Researcher: What surface does this minibinder cover on the acetolactate synthase small subunit from Desulfovibrionales?

The target sequence is: MKNTLSVLVRNQVGVVAQATEVFRQHNVNLNSISCAETEAFDVSRLMLTVEGQEHLFDAVKADLASKDFVLEVEDLSARDLVDRELALVKVAVTRETTTQVMQVCEVFRATVVGMGQETMTLEITGDMRKVDGFIRLLRPFGIRSLARTGSVALARGDD

The 94-residue starting binder is: QIITVTYEDDDISFTFVADLDGDDEDGELTSIDADGDDDVQTIEVYDDSDDDDDEDIYTFEADVPAKNGKTQLVAVVIKKKGDDYKATVFLLPQ

Here is the predicted structure of the unmutated complex.
């Protein structure tokens, strides 16, 4: 089960290193992390996902909440979410498979953003199910490289 | 919700069944019948002008025996909007 944390931190030098050190100390491996400015001045949001180990997750949340540089820790895993991720996928193609890869892009509403002699570079945005399904479907063609932003999420509605 | 998809061409015929409302976040493949004369209503209500934010996409993969005696890797992509569905079958490289 994937767990999603939203951590508001002071926008200062070294804050990402300080925050991720908490995960290292608890021996928790992150699936993804992103950090960007928020609507509030000098506040950044870390979006982090972790797979499994729910009992360790409570300790990490408590430890993060104790830090001076942390303004808020929110566990979005129990919330109804709006989530999005962008991925770039470089896939191997041949004369025989190029059309099929283009059809996959049409079905998933992905965009061809680059063409090589033996590859296509594809862009997809969407929720976790859409992006993961797209990547999984493309593996038989041969994925040369994959770059993902990781999930960003907010609680659905006014909350 | 149980979705049944029937696919047939000269080389392959199968019926695919999935449960999209199960406990699993990606749905669950429940059966494939490679001798697919089973009649199943595939409901396709899909407007190209639809906002994709309202659309869930489920992807299932399976190896299906082909009429030539070989195994064919297939993907069934189901686009769901409310109670409406559109399925697309891909025959993937081995």
């Amino acid at each position: 089960m994937k767990n999603t944390l939203s951590v508001l931190v002071r926008n200062q030098v070294g804050v990402v290193a300080q925050a991720t050190e908490v995960f290292r100390q608890h021996n928790v491996n992150l699936n993804s992390i992103s950090c960007a400015e928020t609507e509030a001045f000098d506040v950044s949001r870390l979006m982090l996902t972790v797979e499994g180990q729910e009992h360790l997750f409570d300790a990490v949340k408590a430890d993060l909440a104790s830090k001076d540089f942390v303004l808020e820790v929110e566990d979005l895993s129990a919330r109804d979410l709006v989530d999005r991720e962008l991925a770039l996928v470089k896939v191997a193609v041949t004369r025989e498979t190029t059309t099929q890869v283009m059809q996959v892009c049409e079905v998933f509403r992905a965009t061809v953003v680059g063409m090589g002699q033996e590859t296509m570079t594809l862009e997809i945005t969407g929720d976790m199910r859409k992006v993961d399904g797209f990547i999984r479907l493309l593996r038989p063609f041969g994925i040369r490289s994959l770059a993902r932003t990781g999930s960003v999420a907010l609680a659905r509605g006014d909350d | 919700q149980i979705i049944t998809v029937t696919y047939e061409d000269d080389d392959i015929s199968f019926t695919f069944v999935a449960d999209l409302d199960g406990d699993d976040e990606d749905g669950e493949l429940t059966s494939i019948d490679a001798d697919g004369d089973d009649d199943v209503q595939t409901i396709e209500v899909y407007d190209d002008s639809d906002d994709d934010d309202d659309e869930d996409i489920y992807t299932f993969e399976a190896d299906v025996p082909a009429k030539n005696g070989k195994t064919q890797l297939v993907a069934v992509v189901i686009k769901k909007k409310g109670d409406d569905y559109k399925a697309t079958v891909f025959l993937l490289p081995q």

Modeller: A largely helical face, where the target's V107, F108, L137, P140 and F141 form a hydrophobic patch alongside positively charged R129, K130 and R136. Binder strands lie across it. Every structure and binding effect here is computed, not measured. Each round is compared with the reference, meaning the best design so far.

Researcher: Would E25D, D47N, E55N and L91Y make it bind any differently?

Modeller: Yes, more weakly, by prediction. Binder L91 hydrogen-bonds through its backbone to target Q100, while the other positions contribute little contact. The variant cannot be placed reliably, so the cause is unclear.

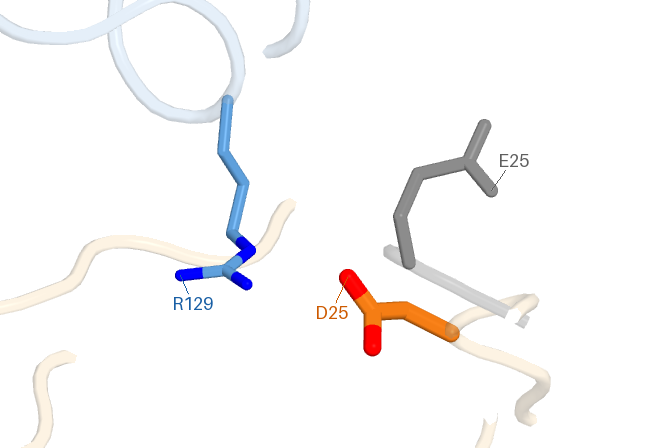
E25D near target R129, overlaid on the earlier pose, with the old side chain gray, the new orange and target residues blue. In every panel, a dashed line is a polar contact in that particular model; the text goes by what most predictions agree on, which may be fewer bonds.

Researcher: Is D53E with E55Q, Y58D and V77F an upgrade?

Modeller: No, a large predicted downgrade. In the reference, binder D53 pairs with target R84, Y58 rests against R129, and V77 against V107 and F108. Lost packing or crowding could be responsible, but the variant has no dependable pose to check.

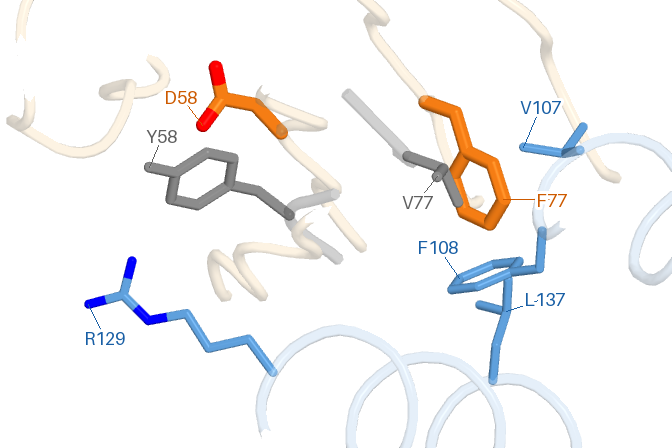
V77F and Y58D with target V107, F108, R129 and L137.

Researcher: Do D26E, T30I, D35N and Y85F improve binding, or are they a liability?

Modeller: Neither; they're predicted to be about neutral. Only binder D26 grazes the target, at R129, and none of the replacements holds a contact. Binder T59 leaves target L137 at little apparent cost. The start remains the reference.

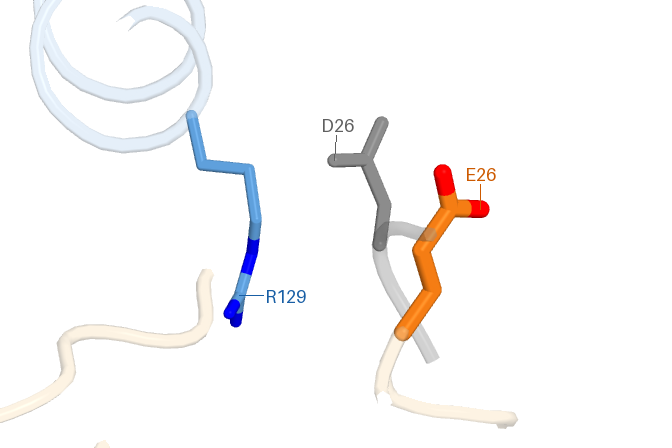
D26E near target R129.

Researcher: Would A34H, V45P, I57L and T59L alter binding?

Modeller: Yes, it's predicted to strengthen, making this the reference. Binder L57 keeps target F108 but leaves K130. L59 lies against target G133 and R136, giving up threonine's L137 contact and backbone hydrogen bond to R136. Binder E61 gains a salt bridge to R136, while D56 and Y58 leave R129, and D56 escapes the target's like-charged D127. Positions 34 and 45 make no lasting contact, so the leucines are the likelier contributors, though neither is isolated.

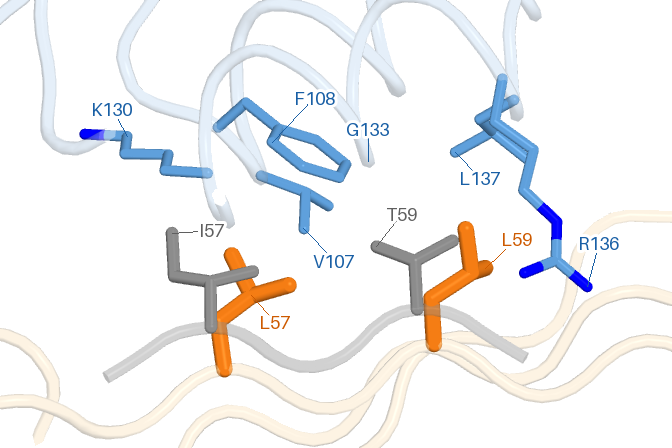
T59L and I57L with target F108, K130, G133, R136 and L137.

Researcher: Is D51Q with L92W an upgrade?

Modeller: No, a steep predicted downgrade, with no reliable placement. Binder D51 only skims target R109, but L92 nestles among L137, P140 and F141. Tryptophan may be too bulky there, although the paired changes prevent firm blame.

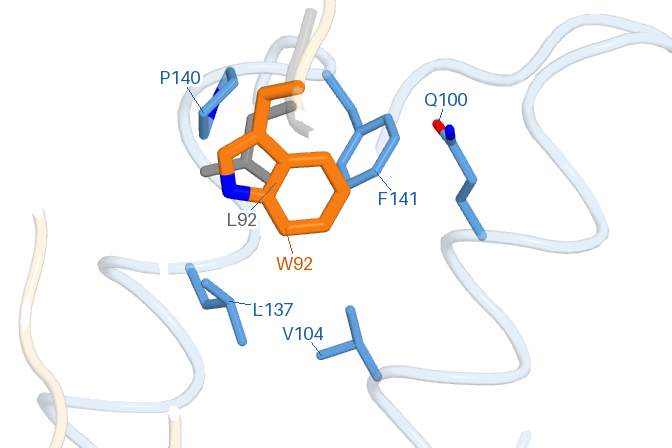
L92W among target L137, P140 and F141.

Researcher: Does A75V alone help, or is it a liability?

Modeller: It's a predicted liability. Valine turns the binder's glancing touch on target L137 into packing, and binder D50 gains a salt bridge to target R156. Those added contacts don't explain the loss.

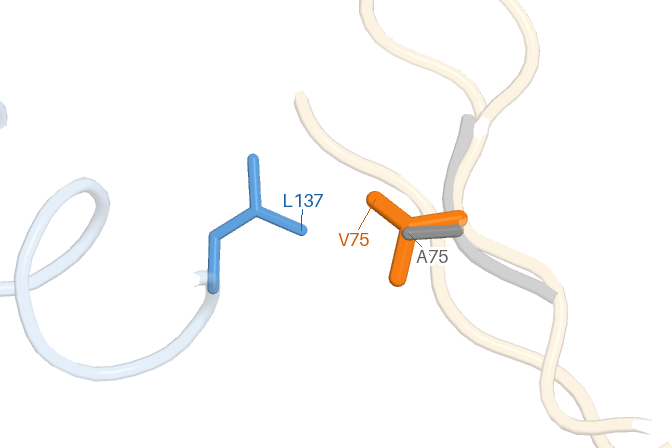
A75V beside target L137.

Researcher: Would D50S bind any differently from the reference?

Modeller: Yes, more strongly in the prediction, and it carries forward. The aspartate has no stable partner, whereas serine hydrogen-bonds to target D127. Binder D51 adds a backbone hydrogen bond to D127, and D52 a salt bridge to target K130. Removing a negative charge plausibly lets this acidic loop approach D127.

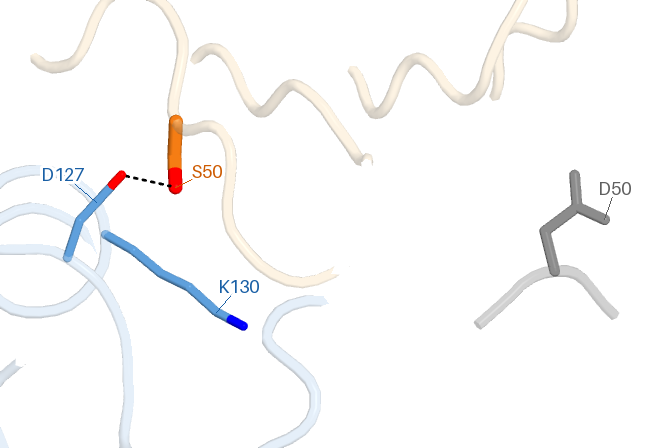
D50S with target D127 and K130, the old binder overlaid on the new pose.

Researcher: Are D47E and D48V an upgrade?

Modeller: Yes, a predicted upgrade, and the new reference. Binder position 47 trades packing against target R129 for a backbone hydrogen bond. Where D48 brushes R129, V48 settles against R129 and K130, whose long hydrocarbon stems can suit a nonpolar neighbour. Binder Y46 also engages R129, and L59 reaches target F108. Together these apparently outweigh losing the loop's hydrogen bonds to D127.

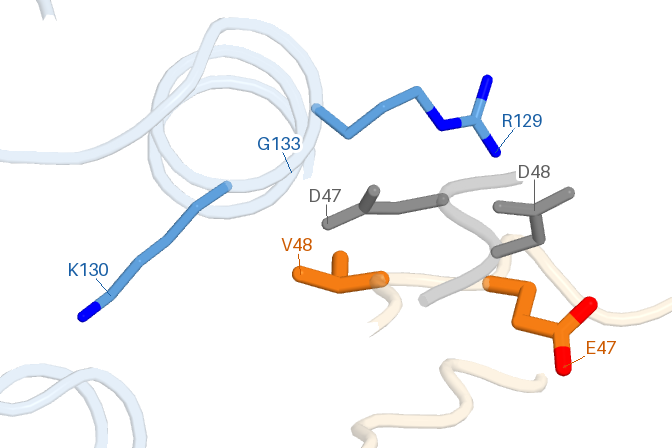
D47E and D48V with target R129, K130 and G133.

Researcher: Does Y46Q improve binding or hurt it?

Modeller: It hurts predicted binding badly. The binder's tyrosine hydrogen-bonds to the backbone of target R129 and lies across R129, G133 and R136. Glutamine offers just a hydrogen bond to R136, and binder L59 loses target F108. New polar contacts nearby don't compensate, suggesting the ring's broad coverage matters.

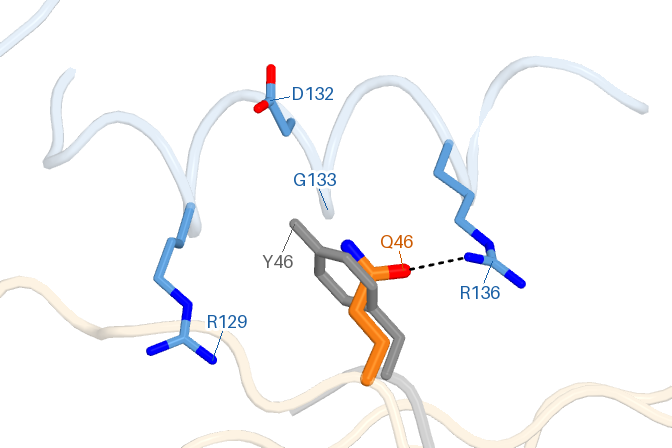
Y46Q with target R129, D132, G133 and R136.

Researcher: Would E55D with P93A make a difference?

Modeller: Yes, weaker binding is expected. Binder position 55 keeps its salt bridge to target R109, and D54 adds another. But P93 touches both target P140 and F141, while alanine reaches only F141. That lost packing is the likelier cause.

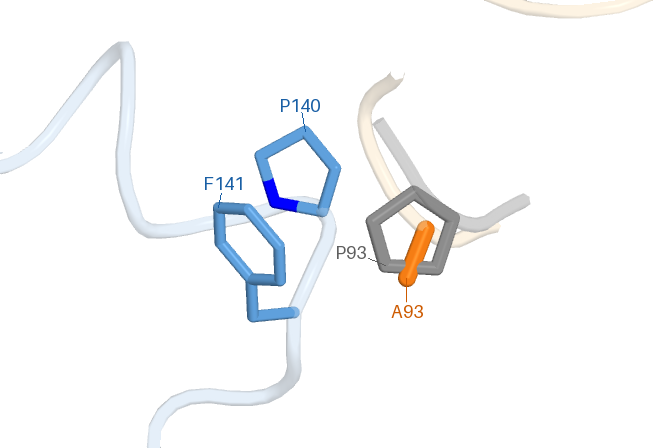
P93A beside target P140 and F141.

Researcher: Is the round with P45V, Y46K, E47D and E55D an upgrade?

Modeller: No, a computed downgrade. Binder K46 replaces the tyrosine's broad contact with a positive charge beside target R136, a probable repulsion. D47 gains a salt bridge to target R129, but D55 loses the one to R109, and binder V48 shifts onto F108 and G133. Position 45 remains unengaged.

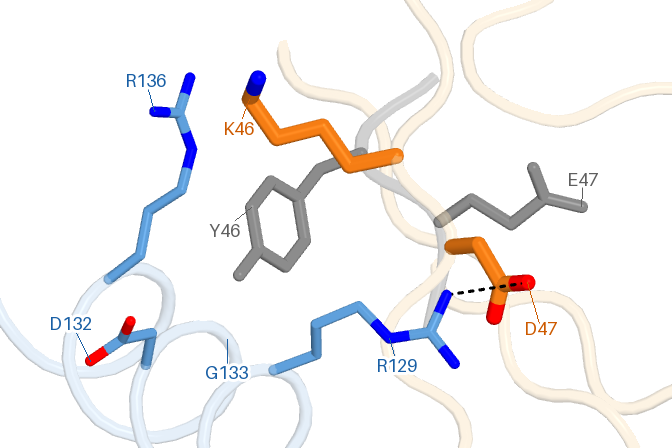
Y46K and E47D with target R129, D132, G133 and R136.

Researcher: Are G22P, E25K, L59T and E61M a help or a liability?

Modeller: A liability, as modelled. Binder position 59 loses its packing against target F108 and G133, methionine cannot keep E61's salt bridge to R136, and binder Y46 and E47 let go of R129. P22 and K25 contribute little contact. The smaller, more polar threonine may support this region less well, but it isn't tested alone.

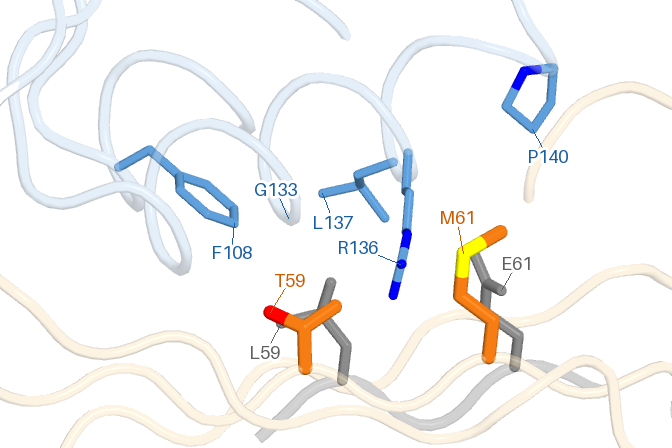
L59T and E61M with target F108, G133, R136, L137 and P140.

Researcher: Would L91H and P93V leave binding any different?

Modeller: Yes, predicted binding weakens. Binder H91 retains the hydrogen bond to target Q100, which uses the backbone. V93, however, loses proline's hold on target P140 and F141, again hinting that proline fits this spot.

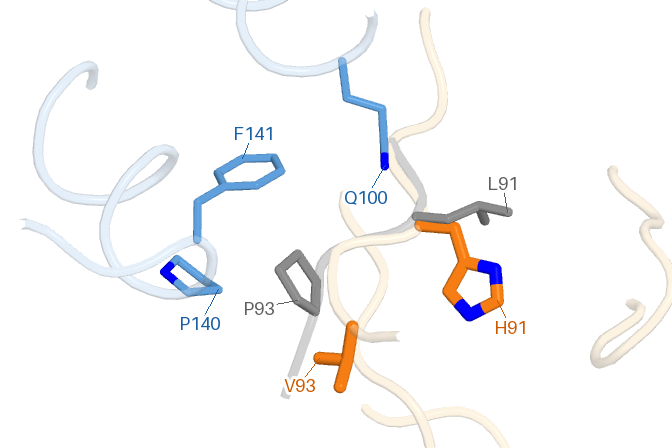
P93V and L91H with target Q100, P140 and F141.

Researcher: Do Y46D, E47D, E61D and A75V amount to an upgrade?

Modeller: No, a predicted downgrade. Binder D46 forms a salt bridge with target R136 but abandons the tyrosine's contacts with R129 and G133. D47 and D61 preserve their predecessors' bonds, and V75 presses on target L137. Both losing the ring and A75V are suspects, given their earlier results alone.

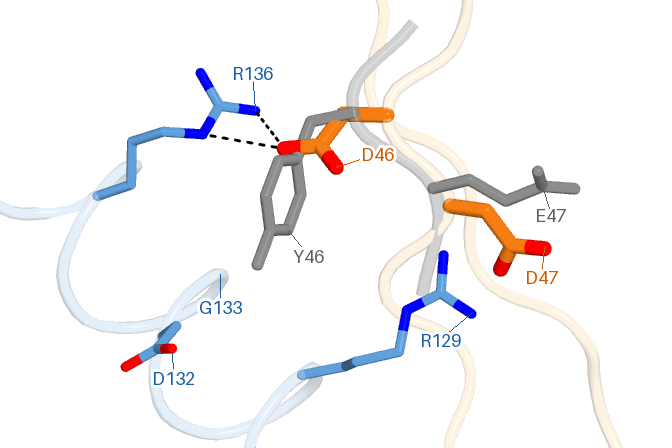
Y46D and E47D with target R129, D132, G133 and R136.

Researcher: Does E61Q improve binding, or is it a liability?

Modeller: Neither; the prediction is essentially level, so the reference stays. The binder loses its salt bridge to target R136, and glutamine merely grazes P140. That bridge therefore seems dispensable.

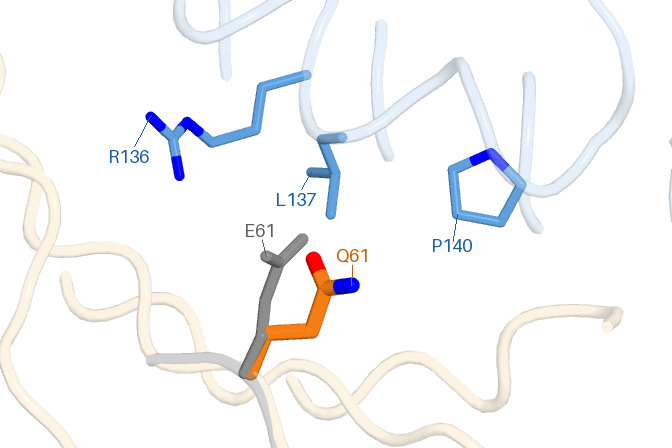
E61Q with target R136, L137 and P140.

Researcher: Would Y46D with E61D bind differently?

Modeller: Yes, more weakly, the prediction says. Both binder aspartates pair with target R136, but the tyrosine's packing and hydrogen bond disappear, and binder V48 leaves target R129 and K130. Complementary charge apparently cannot replace the ring.

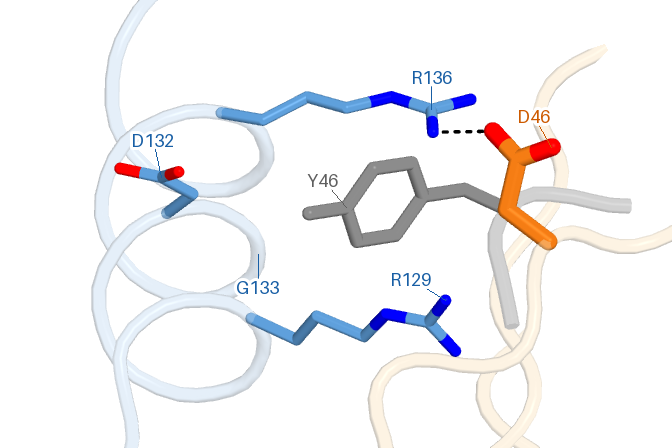
Y46D with target R129, D132, G133 and R136.

Researcher: Which design comes out best overall?

Modeller: The one carrying A34H, V45P, D47E, D48V, D50S, I57L and T59L. It is predicted to bind far better than the start, with a confidently modelled interface.

Its sequence is: QIITVTYEDDDISFTFVADLDGDDEDGELTSIDHDGDDDVQTIEPYEVSSDDDDEDLYLFEADVPAKNGKTQLVAVVIKKKGDDYKATVFLLPQ

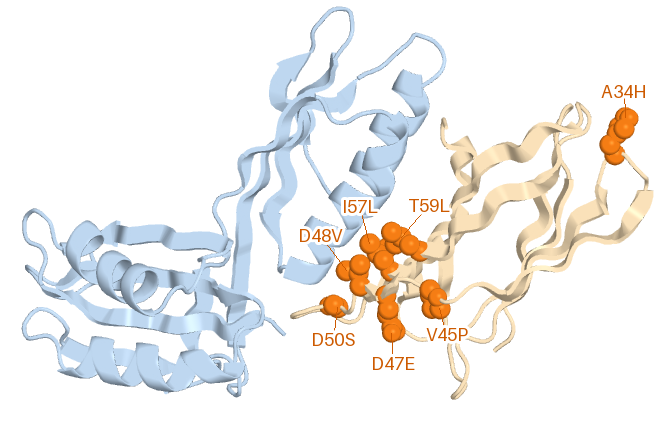
The final complex, with the target pale blue, the binder pale orange and side chains that differ from the start as orange spheres.

Researcher: So what does this target want from a binder?

Modeller: The predictions favor close packing, even against its charged residues. That means binder tyrosine at 46 across target R129, G133 and R136, with E47 and nonpolar V48 beside it, and leucines at 57 and 59 against target F108, though both pairs are supported only as grouped changes. At binder position 50, they prefer neutral serine to aspartate.

On the hydrophobic patch, the favored binder keeps aromatic F90 against target V104, V107 and L137, although no round varies it, and L92 and P93 against P140 and F141. Acidic binder residues 51, 52 and 55 meet target R84 and R109, while 61 tolerates glutamine. The predictions argue against trading Y46 for glutamine or a charged residue and against enlarging A75 to valine. Less certainly, they also disfavor replacing P93 or putting bulky aromatics at 77 and 92.